# Minibinder changes against an Actinomycetaceae shikimate kinase

The binder covers a largely helical surface of shikimate kinase from Actinomycetaceae, where nonpolar patches lie among charged side chains and loops. All structures and binding effects here are inferred by computation, not observed.

Target sequence: MNTPLLVLVGVSGAGKTSVGRLLADTLGVDFLEADDIVENTLGAPIAELVIRNAPGLAEARRNAALRVLTSPGAVVTLGASQIEDEQTLRALHDAKAQGTRVVELSVEISELARRQGLNAPRSLALGAPRAQLAMMMKTLRARYLDVADSSVQTGGREPRQIAESIVRECRLTGDS

Starting binder: DSEEEEKKLLKEIAKLAYKVIKANPKSDPEDALDKFVEAIDNDEDITKKAKNLGIDDQTVFKAFLPILFVR

A model of the two together, with the target as the first chain:
């Protein structure tokens, strides 16, 4: 097998790094993050590269995703938007066909903050950005659910509890 | 010109947004937005430049969006 054990997807702040590192430690496997590979390859933070419109960023992100998606037995993470790249998505489906499990780490999307912003005159610009962000998060979640074998809510839970539930749900140790 | 200065300011704002996100790795995007707004409000240089150029909150938010979902 030349594909990962597990792929974590989800929005920023959902716990991909902390849960993924604990999973890899628990399972005794490598932990790889696609965006770390990009930053090492290009020598700068990805946000800076995006701001500069750095040449080769899209290709480096694609190559990093393809590299982690062909890393045997590892726990890997994809950046929040990498599933939007068609070649990355195809590689993800190929990995799933070879037994790779995909887990979405999800966060609660606030309905109250959106409602407050829409109704507050002075915070109208802040309300519109919040509502727009909530819609973007819902759109991304739908895409994650199209590829994920399972989804785990992470809000209010310790990363170790989440990691342990993933091991059980995904039967990653082979124990029955 | 003022268009070029706006582009430079928007890049400064995006870099600040990224610093906020990196400093708060457990924040989801909604929490990150709150922290970003606070960081902008407390940055006198960015605030002064934005006022001088007539940059509104929606334009500031657009600078934030590309880096919110990077990782």
């Amino acid at each position: 097998m030349n594909t990962p054990l597990l792929v974590l997807v989800g929005v920023s702040g959902a716990g991909k790094t902390s849960v993924g590192r604990l999973l890899a430690d628990t399972l005794g496997v490598d932990f790889l993050e696609a965006d770390d590979i990009v930053e090492n390859t290009l020598g700068a933070p990805i946000a800076e590269l995006v701001i500069r419109n750095a040449p080769g960023l899209a290709e480096a992100r694609r190559n990093a995703a393809l590299r982690v998606l062909t890393s045997p037995g590892a726990v890997v993470t994809l950046g929040a938007s990498q599933i939007e790249d068609e070649q990355t998505l195809r590689a993800l489906h190929d990995a799933k066909a070879q037994g790779t499990r995909v887990v979405e780490l999800s966060v609660e999307i606030s309905e109250l903050a959106r409602r407050q912003g829409l109704n507050a005159p002075r915070s109208l610009a802040l309300g519109a950005p919040r509502a727009q962000l909530a819609m973007m998060m819902k759109t991304l979640r739908a895409r994650y659910l199209d590829v994920a074998d399972s989804s785990v809510q992470t809000g209010g839970r310790e990363p170790r509890q989440i990691a342990e539930s993933i091991v059980r749900e995904c039967r990653l140790t082979g124990d029955s | 010109d003022s268009e070029e200065e706006e582009k430079k300011l928007l890049k400064e704002i995006a870099k600040l947004a990224y610093k906020v996100i990196k400093a708060n790795p457990k924040s989801d995007p909604e929490d990150a937005l709150d922290k970003f707004v606070e960081a902008i409000d407390n940055d006198e240089d960015i605030t002064k430049k934005a006022k001088n150029l007539g940059i509104d909150d929606q334009t500031v938010f657009k600078a934030f969006l590309p880096i919110l979902f990077v990782r």

Each variant is built on and compared with the reference, the best design so far, beginning with the starting binder.

## S27D and V70P

Looked at S27D and V70P today. Predicted call: reduces binding. Binder Ser27 only grazes the target, and aspartate finds no lasting partner. In the binder's tail, Pro70 keeps valine's contacts with target Ile46 and Arg61 and adds Ala47. However, binder Leu68 loses its backbone hydrogen bond to target Ser12, perhaps because proline constrains the tail.

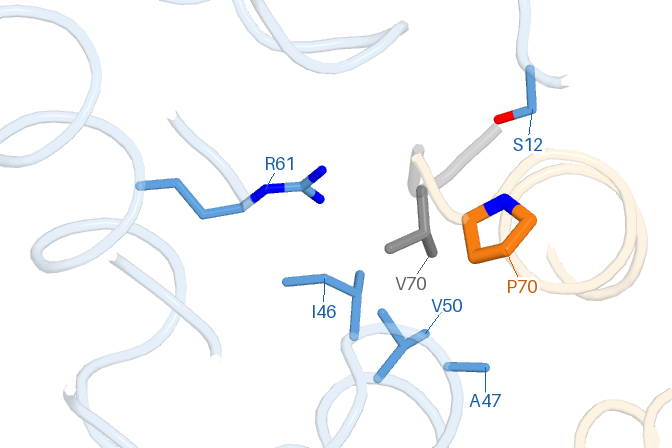
V70P near target Ile46, Ala47 and Arg61, with the old side chain gray, the new one orange and target residues blue. Throughout, dashed lines are the polar contacts of just the one model drawn; the text follows the consensus of the predictions, so the two can differ.

## K11V, A14F and P25L

With K11V, A14F and P25L, predicted binding appears greatly diminished. In the reference, Lys11 and Ala14 of binder helix 1 rest against target Ile51, while loop residue Pro25 hardly reaches the target. The variant has no reliable placement, so crowding by phenylalanine is only a guess.

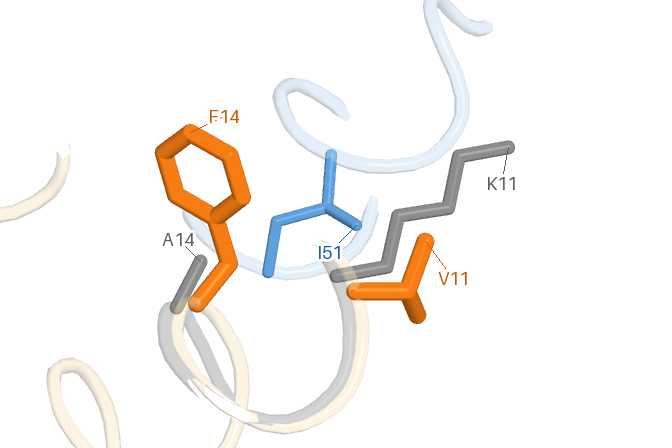
A14F and K11V beside target Ile51, with the variant overlaid on the reference pose.

## L33N and F61I

L33N and F61I in the binder are expected to lower affinity sharply. Binder Leu33 in helix 2 and Phe61 in helix 4 both pack against target Leu133 in the reference. No dependable complex emerges for the variant. Polar asparagine may suit this greasy patch poorly, but neither change is tested alone.

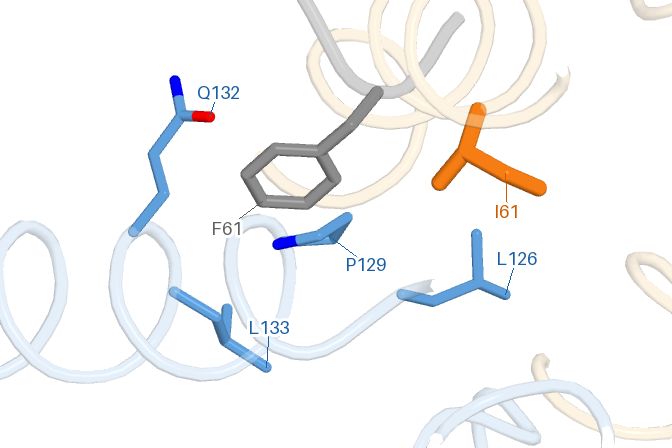
F61I near target Pro129, Gln132 and Leu133.

## A14D and F69Y

Next come A14D and F69Y. Predicted call: weakens binding. Binder Asp14 loses alanine's contact with target Ile51. Binder Phe69 fills a pocket of target Val11, Ala80, Leu133, Met137 and Leu140, whereas tyrosine shifts to Ser81 and Met136, its backbone bonding to Arg61. Both changes plausibly put polar groups where the target offers mainly nonpolar ones.

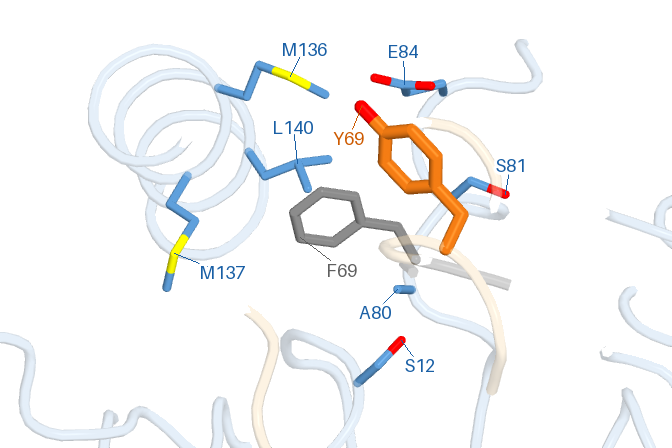
F69Y among target Ala80, Ser81, Met136, Met137 and Leu140.

## A14W and R71H

In the presence of A14W and R71H, modelled binding appears much weaker. The binder's terminal Arg71 forms salt bridges with target Asp36 and Glu39, which short, mostly neutral histidine is unlikely to reproduce. Tryptophan may also crowd target Ile51. The variant's placement is too uncertain to check either idea.

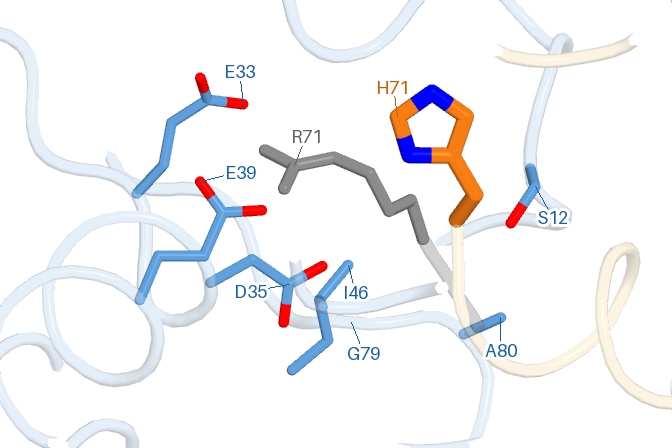
R71H near target Glu33, Asp35, Glu39 and Ala80.

## K11Q and E30F

K11Q and E30F are expected to raise affinity for the target. Binder Gln11 keeps target Ile51 and adds Arg52. In helix 2, Phe30 gives up glutamate's hydrogen bond to target Ser110 but packs against Ile109, Ala113, Arg130, Leu133 and Ala134. Covering this largely nonpolar patch is a likely benefit, though the changes are not separated. This variant becomes the reference.

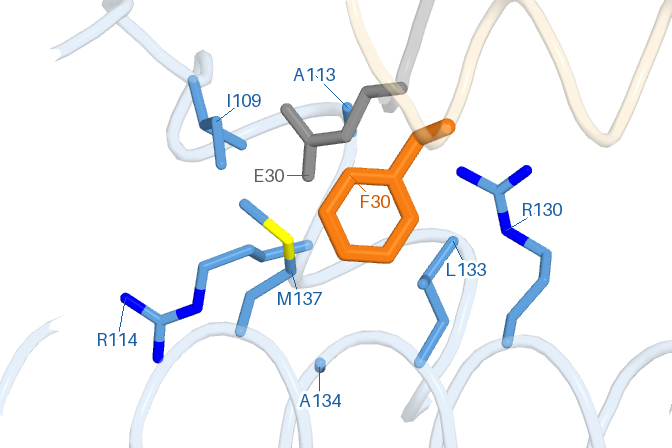
E30F among target Ile109, Ala113, Arg130, Leu133 and Ala134.

## D34L, I67A and R71F

Looked at D34L, I67A and R71F. Predicted call: greatly reduces binding. Binder Leu34 trades a salt bridge with target Arg130 for contact with Gln116, and Ala67 no longer reaches target Val50 and Ile51. Binder Phe71 packs on target Ile46, Ala47 and Val50, abandoning the salt bridges to Glu33, Asp36 and Glu39. The binder shifts, suggesting that the lost contacts help position it.

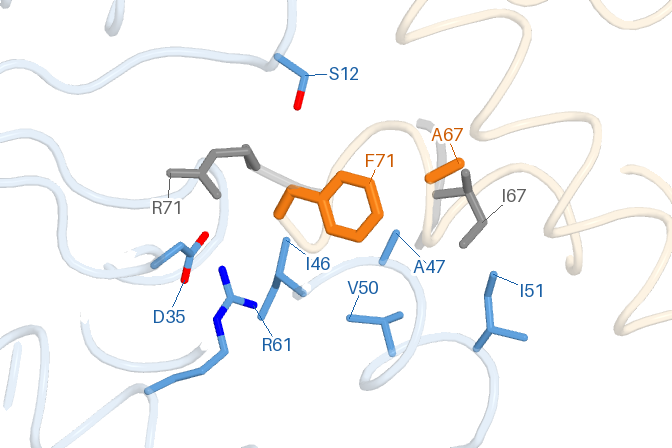
R71F and I67A near target Ile46, Ala47, Val50 and Ile51.

## K15R and Q58P

With K15R and Q58P, predicted binding appears sharply diminished. In the reference, binder Lys15 lies against target Ile51, and binder Gln58 hydrogen-bonds to target Gln132. The variant cannot be placed reliably. Proline removes that bonding side chain and may distort helix 4, while arginine's effect remains unknown.

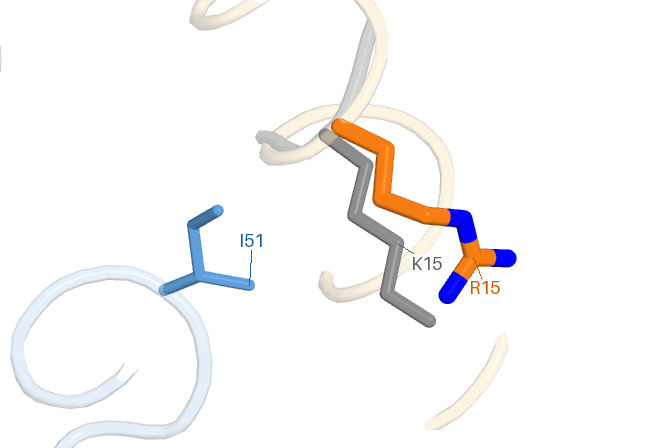
K15R beside target Ile51, with the variant overlaid on the reference pose.

## V37L and L65Y

V37L and L65Y are expected to strengthen binding. Binder residue 37, in helix 2, moves from target Leu126 to Pro129. In helix 4, Tyr65 keeps leucine's contact with target Met136 and adds Leu133. The larger side chains may fit more closely against this stretch of the target. Both carry forward into the new reference.

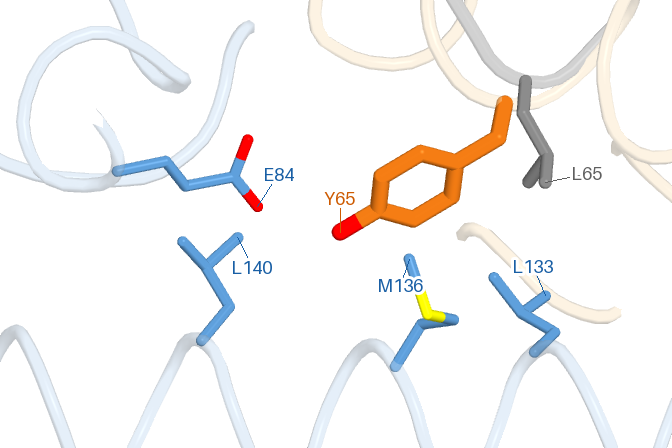
L65Y near target Leu133, Met136 and Leu140.

## Y18L and I67V

The next variant carries Y18L and I67V. Predicted call: reduces binding. Binder Leu18 retains target Ala47 and Ile51 and adds Glu48, so its contacts do not explain the decline. Binder Val67 keeps target Ile51 but loses Val50, a possible cost of the shorter side chain.

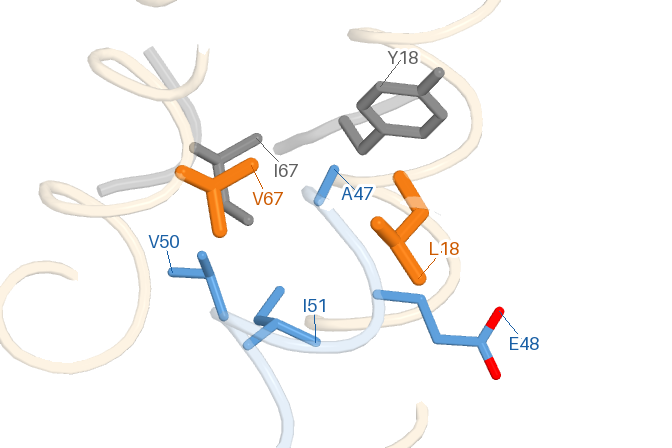
Y18L and I67V near target Ala47, Glu48, Val50 and Ile51.

## L37Q and R71L

In the presence of L37Q and R71L, modelled binding appears diminished. Binder Gln37 touches target Leu126 in place of Pro129. Binder Leu71 keeps a backbone hydrogen bond to target Ser12 but loses the salt bridges and the backbone bond to Ala80. Leaving the acidic cluster without a positive partner probably contributes.

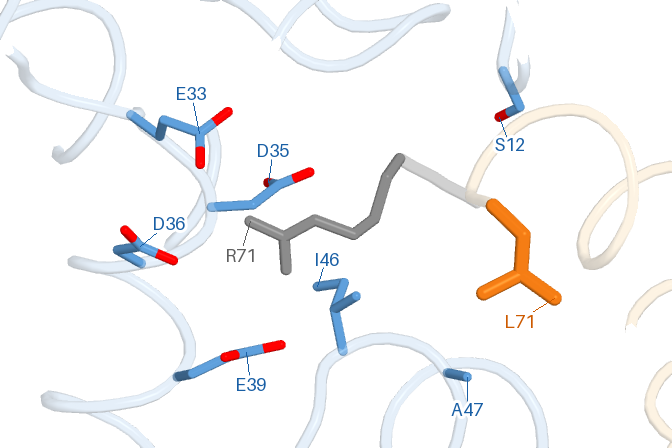
R71L near target Ser12, Glu33, Asp36 and Glu39.

## Y18P and F69N

Y18P and F69N are expected to lower affinity substantially. In the reference, binder Tyr18 covers target Ala47 and Ile51, and binder Phe69 occupies its nonpolar pocket. No trustworthy arrangement is found for the variant. Proline could disrupt helix 1, and small, polar asparagine could leave the pocket underfilled.

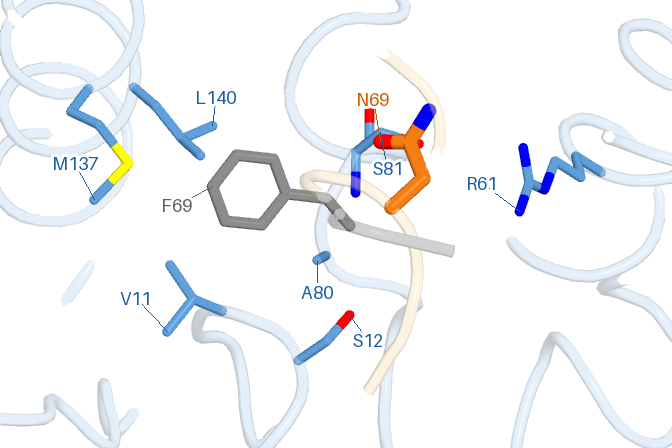
F69N near target Val11, Ala80, Met137 and Leu140, with the variant overlaid on the reference pose.

## A14Q, F61V and V70S

Looked at A14Q, F61V and V70S. Predicted call: enhances binding. Binder Gln14 stays against target Ile51, whose backbone now bonds to binder Gln11. Binder Val61 touches Pro129 in place of target Gln132, Leu133 and Met136. Binder Ser70 loses target Ile46 and Val50 but keeps Ala47 and the backbone bond to Arg61.

Elsewhere, binder Ile40 reaches target Leu124. Smaller side chains may let the binder settle differently, but the contacts do not clearly explain the gain. All three changes enter the reference.

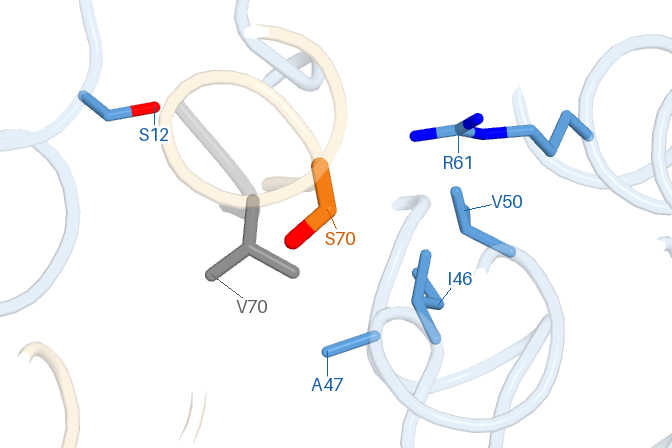
V70S near target Ile46, Ala47, Val50 and Arg61.

## F30W and R71H

With F30W and R71H, predicted binding appears greatly diminished. Binder Trp30 keeps much of phenylalanine's patch and adds target Ile109, but loses Leu112, Ala113 and the backbone bond to Arg130. Binder His71 makes only a backbone bond to target Ser12, with no salt bridges. Both variants containing R71H fare very poorly, which casts suspicion on histidine without isolating it.

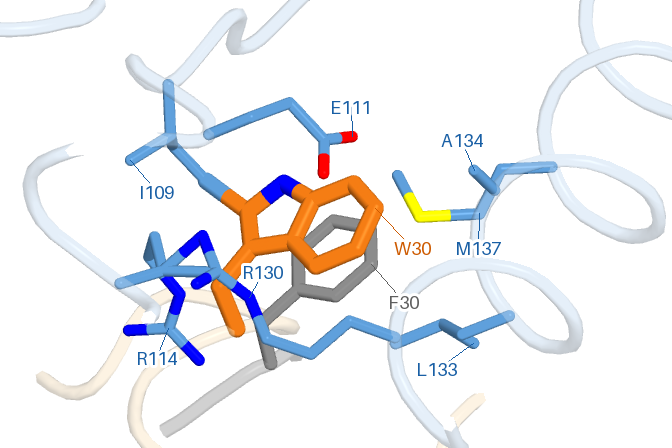
F30W among target Ile109, Arg130, Leu133, Ala134 and Met137.

## F30H, Y65L and F69Y

F30H, Y65L and F69Y are expected to lower affinity. Binder His30 loses target Leu112, Ala113 and Met137, while reaching Ile109 and Arg114. Binder Leu65 keeps only target Met136, giving up Leu133 and tyrosine's hydrogen bonds to Gln132 and the Pro129 backbone. Binder Tyr69 loses target Leu133, Met136 and Met137. New polar contacts from binder Asp41 to target Arg122 and Ser123 apparently do not offset the thinner packing.

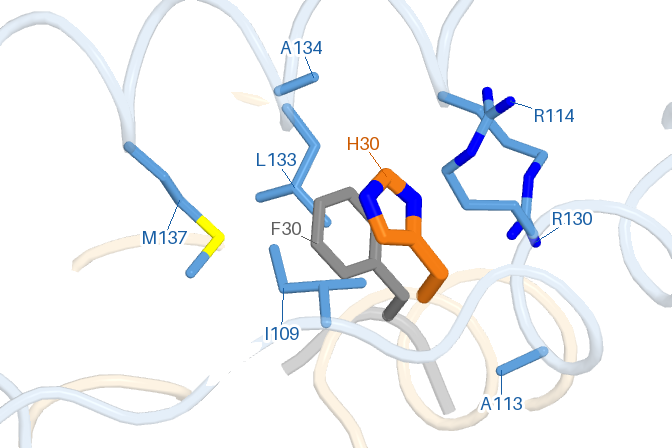
F30H among target Ala113, Arg114, Arg130, Leu133 and Met137.

## I67L and R71K

Looked at I67L and R71K today. Predicted call: reduces binding. Binder Leu67 keeps target Val50 and Ile51 and adds Ala47. Binder Lys71 retains the salt bridge to target Asp36 but loses Glu33, Glu39 and the Ala80 backbone bond. Charge alone seems insufficient, perhaps because arginine's broad guanidinium group can bridge carboxylates that lysine cannot span.

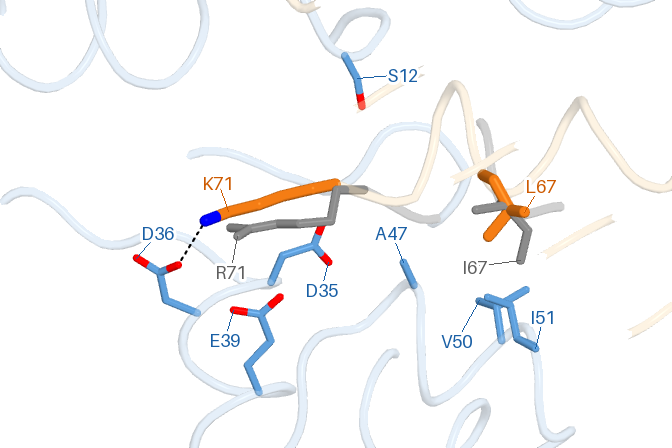
R71K and I67L near target Asp36, Glu39, Val50 and Ile51.

## What the target favors

The best design carries K11Q, A14Q, E30F, V37L, F61V, L65Y and V70S. Its predicted binding is far better than the starting binder's, and its interface is modelled with confidence.

Final binder: DSEEEEKKLLQEIQKLAYKVIKANPKSDPFDALDKFLEAIDNDEDITKKAKNLGIDDQTVVKAFYPILFSR

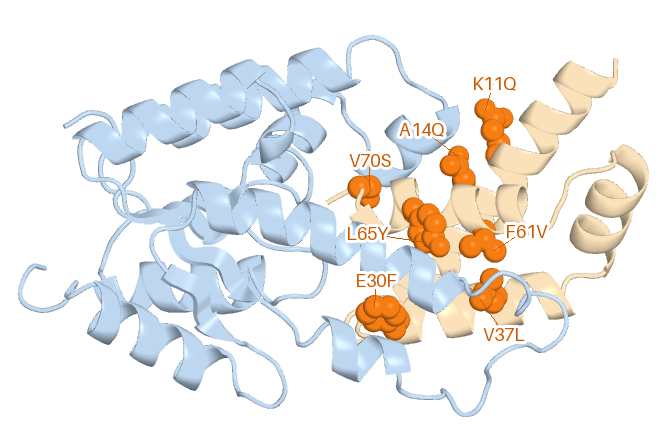
The whole final complex, with the target pale blue, the binder pale orange and side chains that differ from the start as orange spheres.

Changes always come in groups, so preferences at single positions are inferences. The predictions favor nonpolar packing around target Leu133 and Met137, supplied by phenylalanine at binder positions 30 and 69, leucine at 33 and tyrosine at 65, which also hydrogen-bonds to target Gln132. Binder Leu37 and the small Val61 cover target Pro129.

For the target's charged groups, the predictions favor arginine at binder position 71, facing Glu33, Asp36 and Glu39, and aspartate at 34, facing Arg130. Every variant replacing Arg71 fares worse. Along target Ala47 to Ile51, the favored binder residues are Gln11, Gln14, Tyr18 and Ile67, with Ser70 retaining the tail's backbone bond to target Arg61.

The predictions argue against large aromatics or aspartate at binder position 14, more polar or bulkier replacements at 30 and 69, shorter side chains at 67, and new prolines in the helices or tail.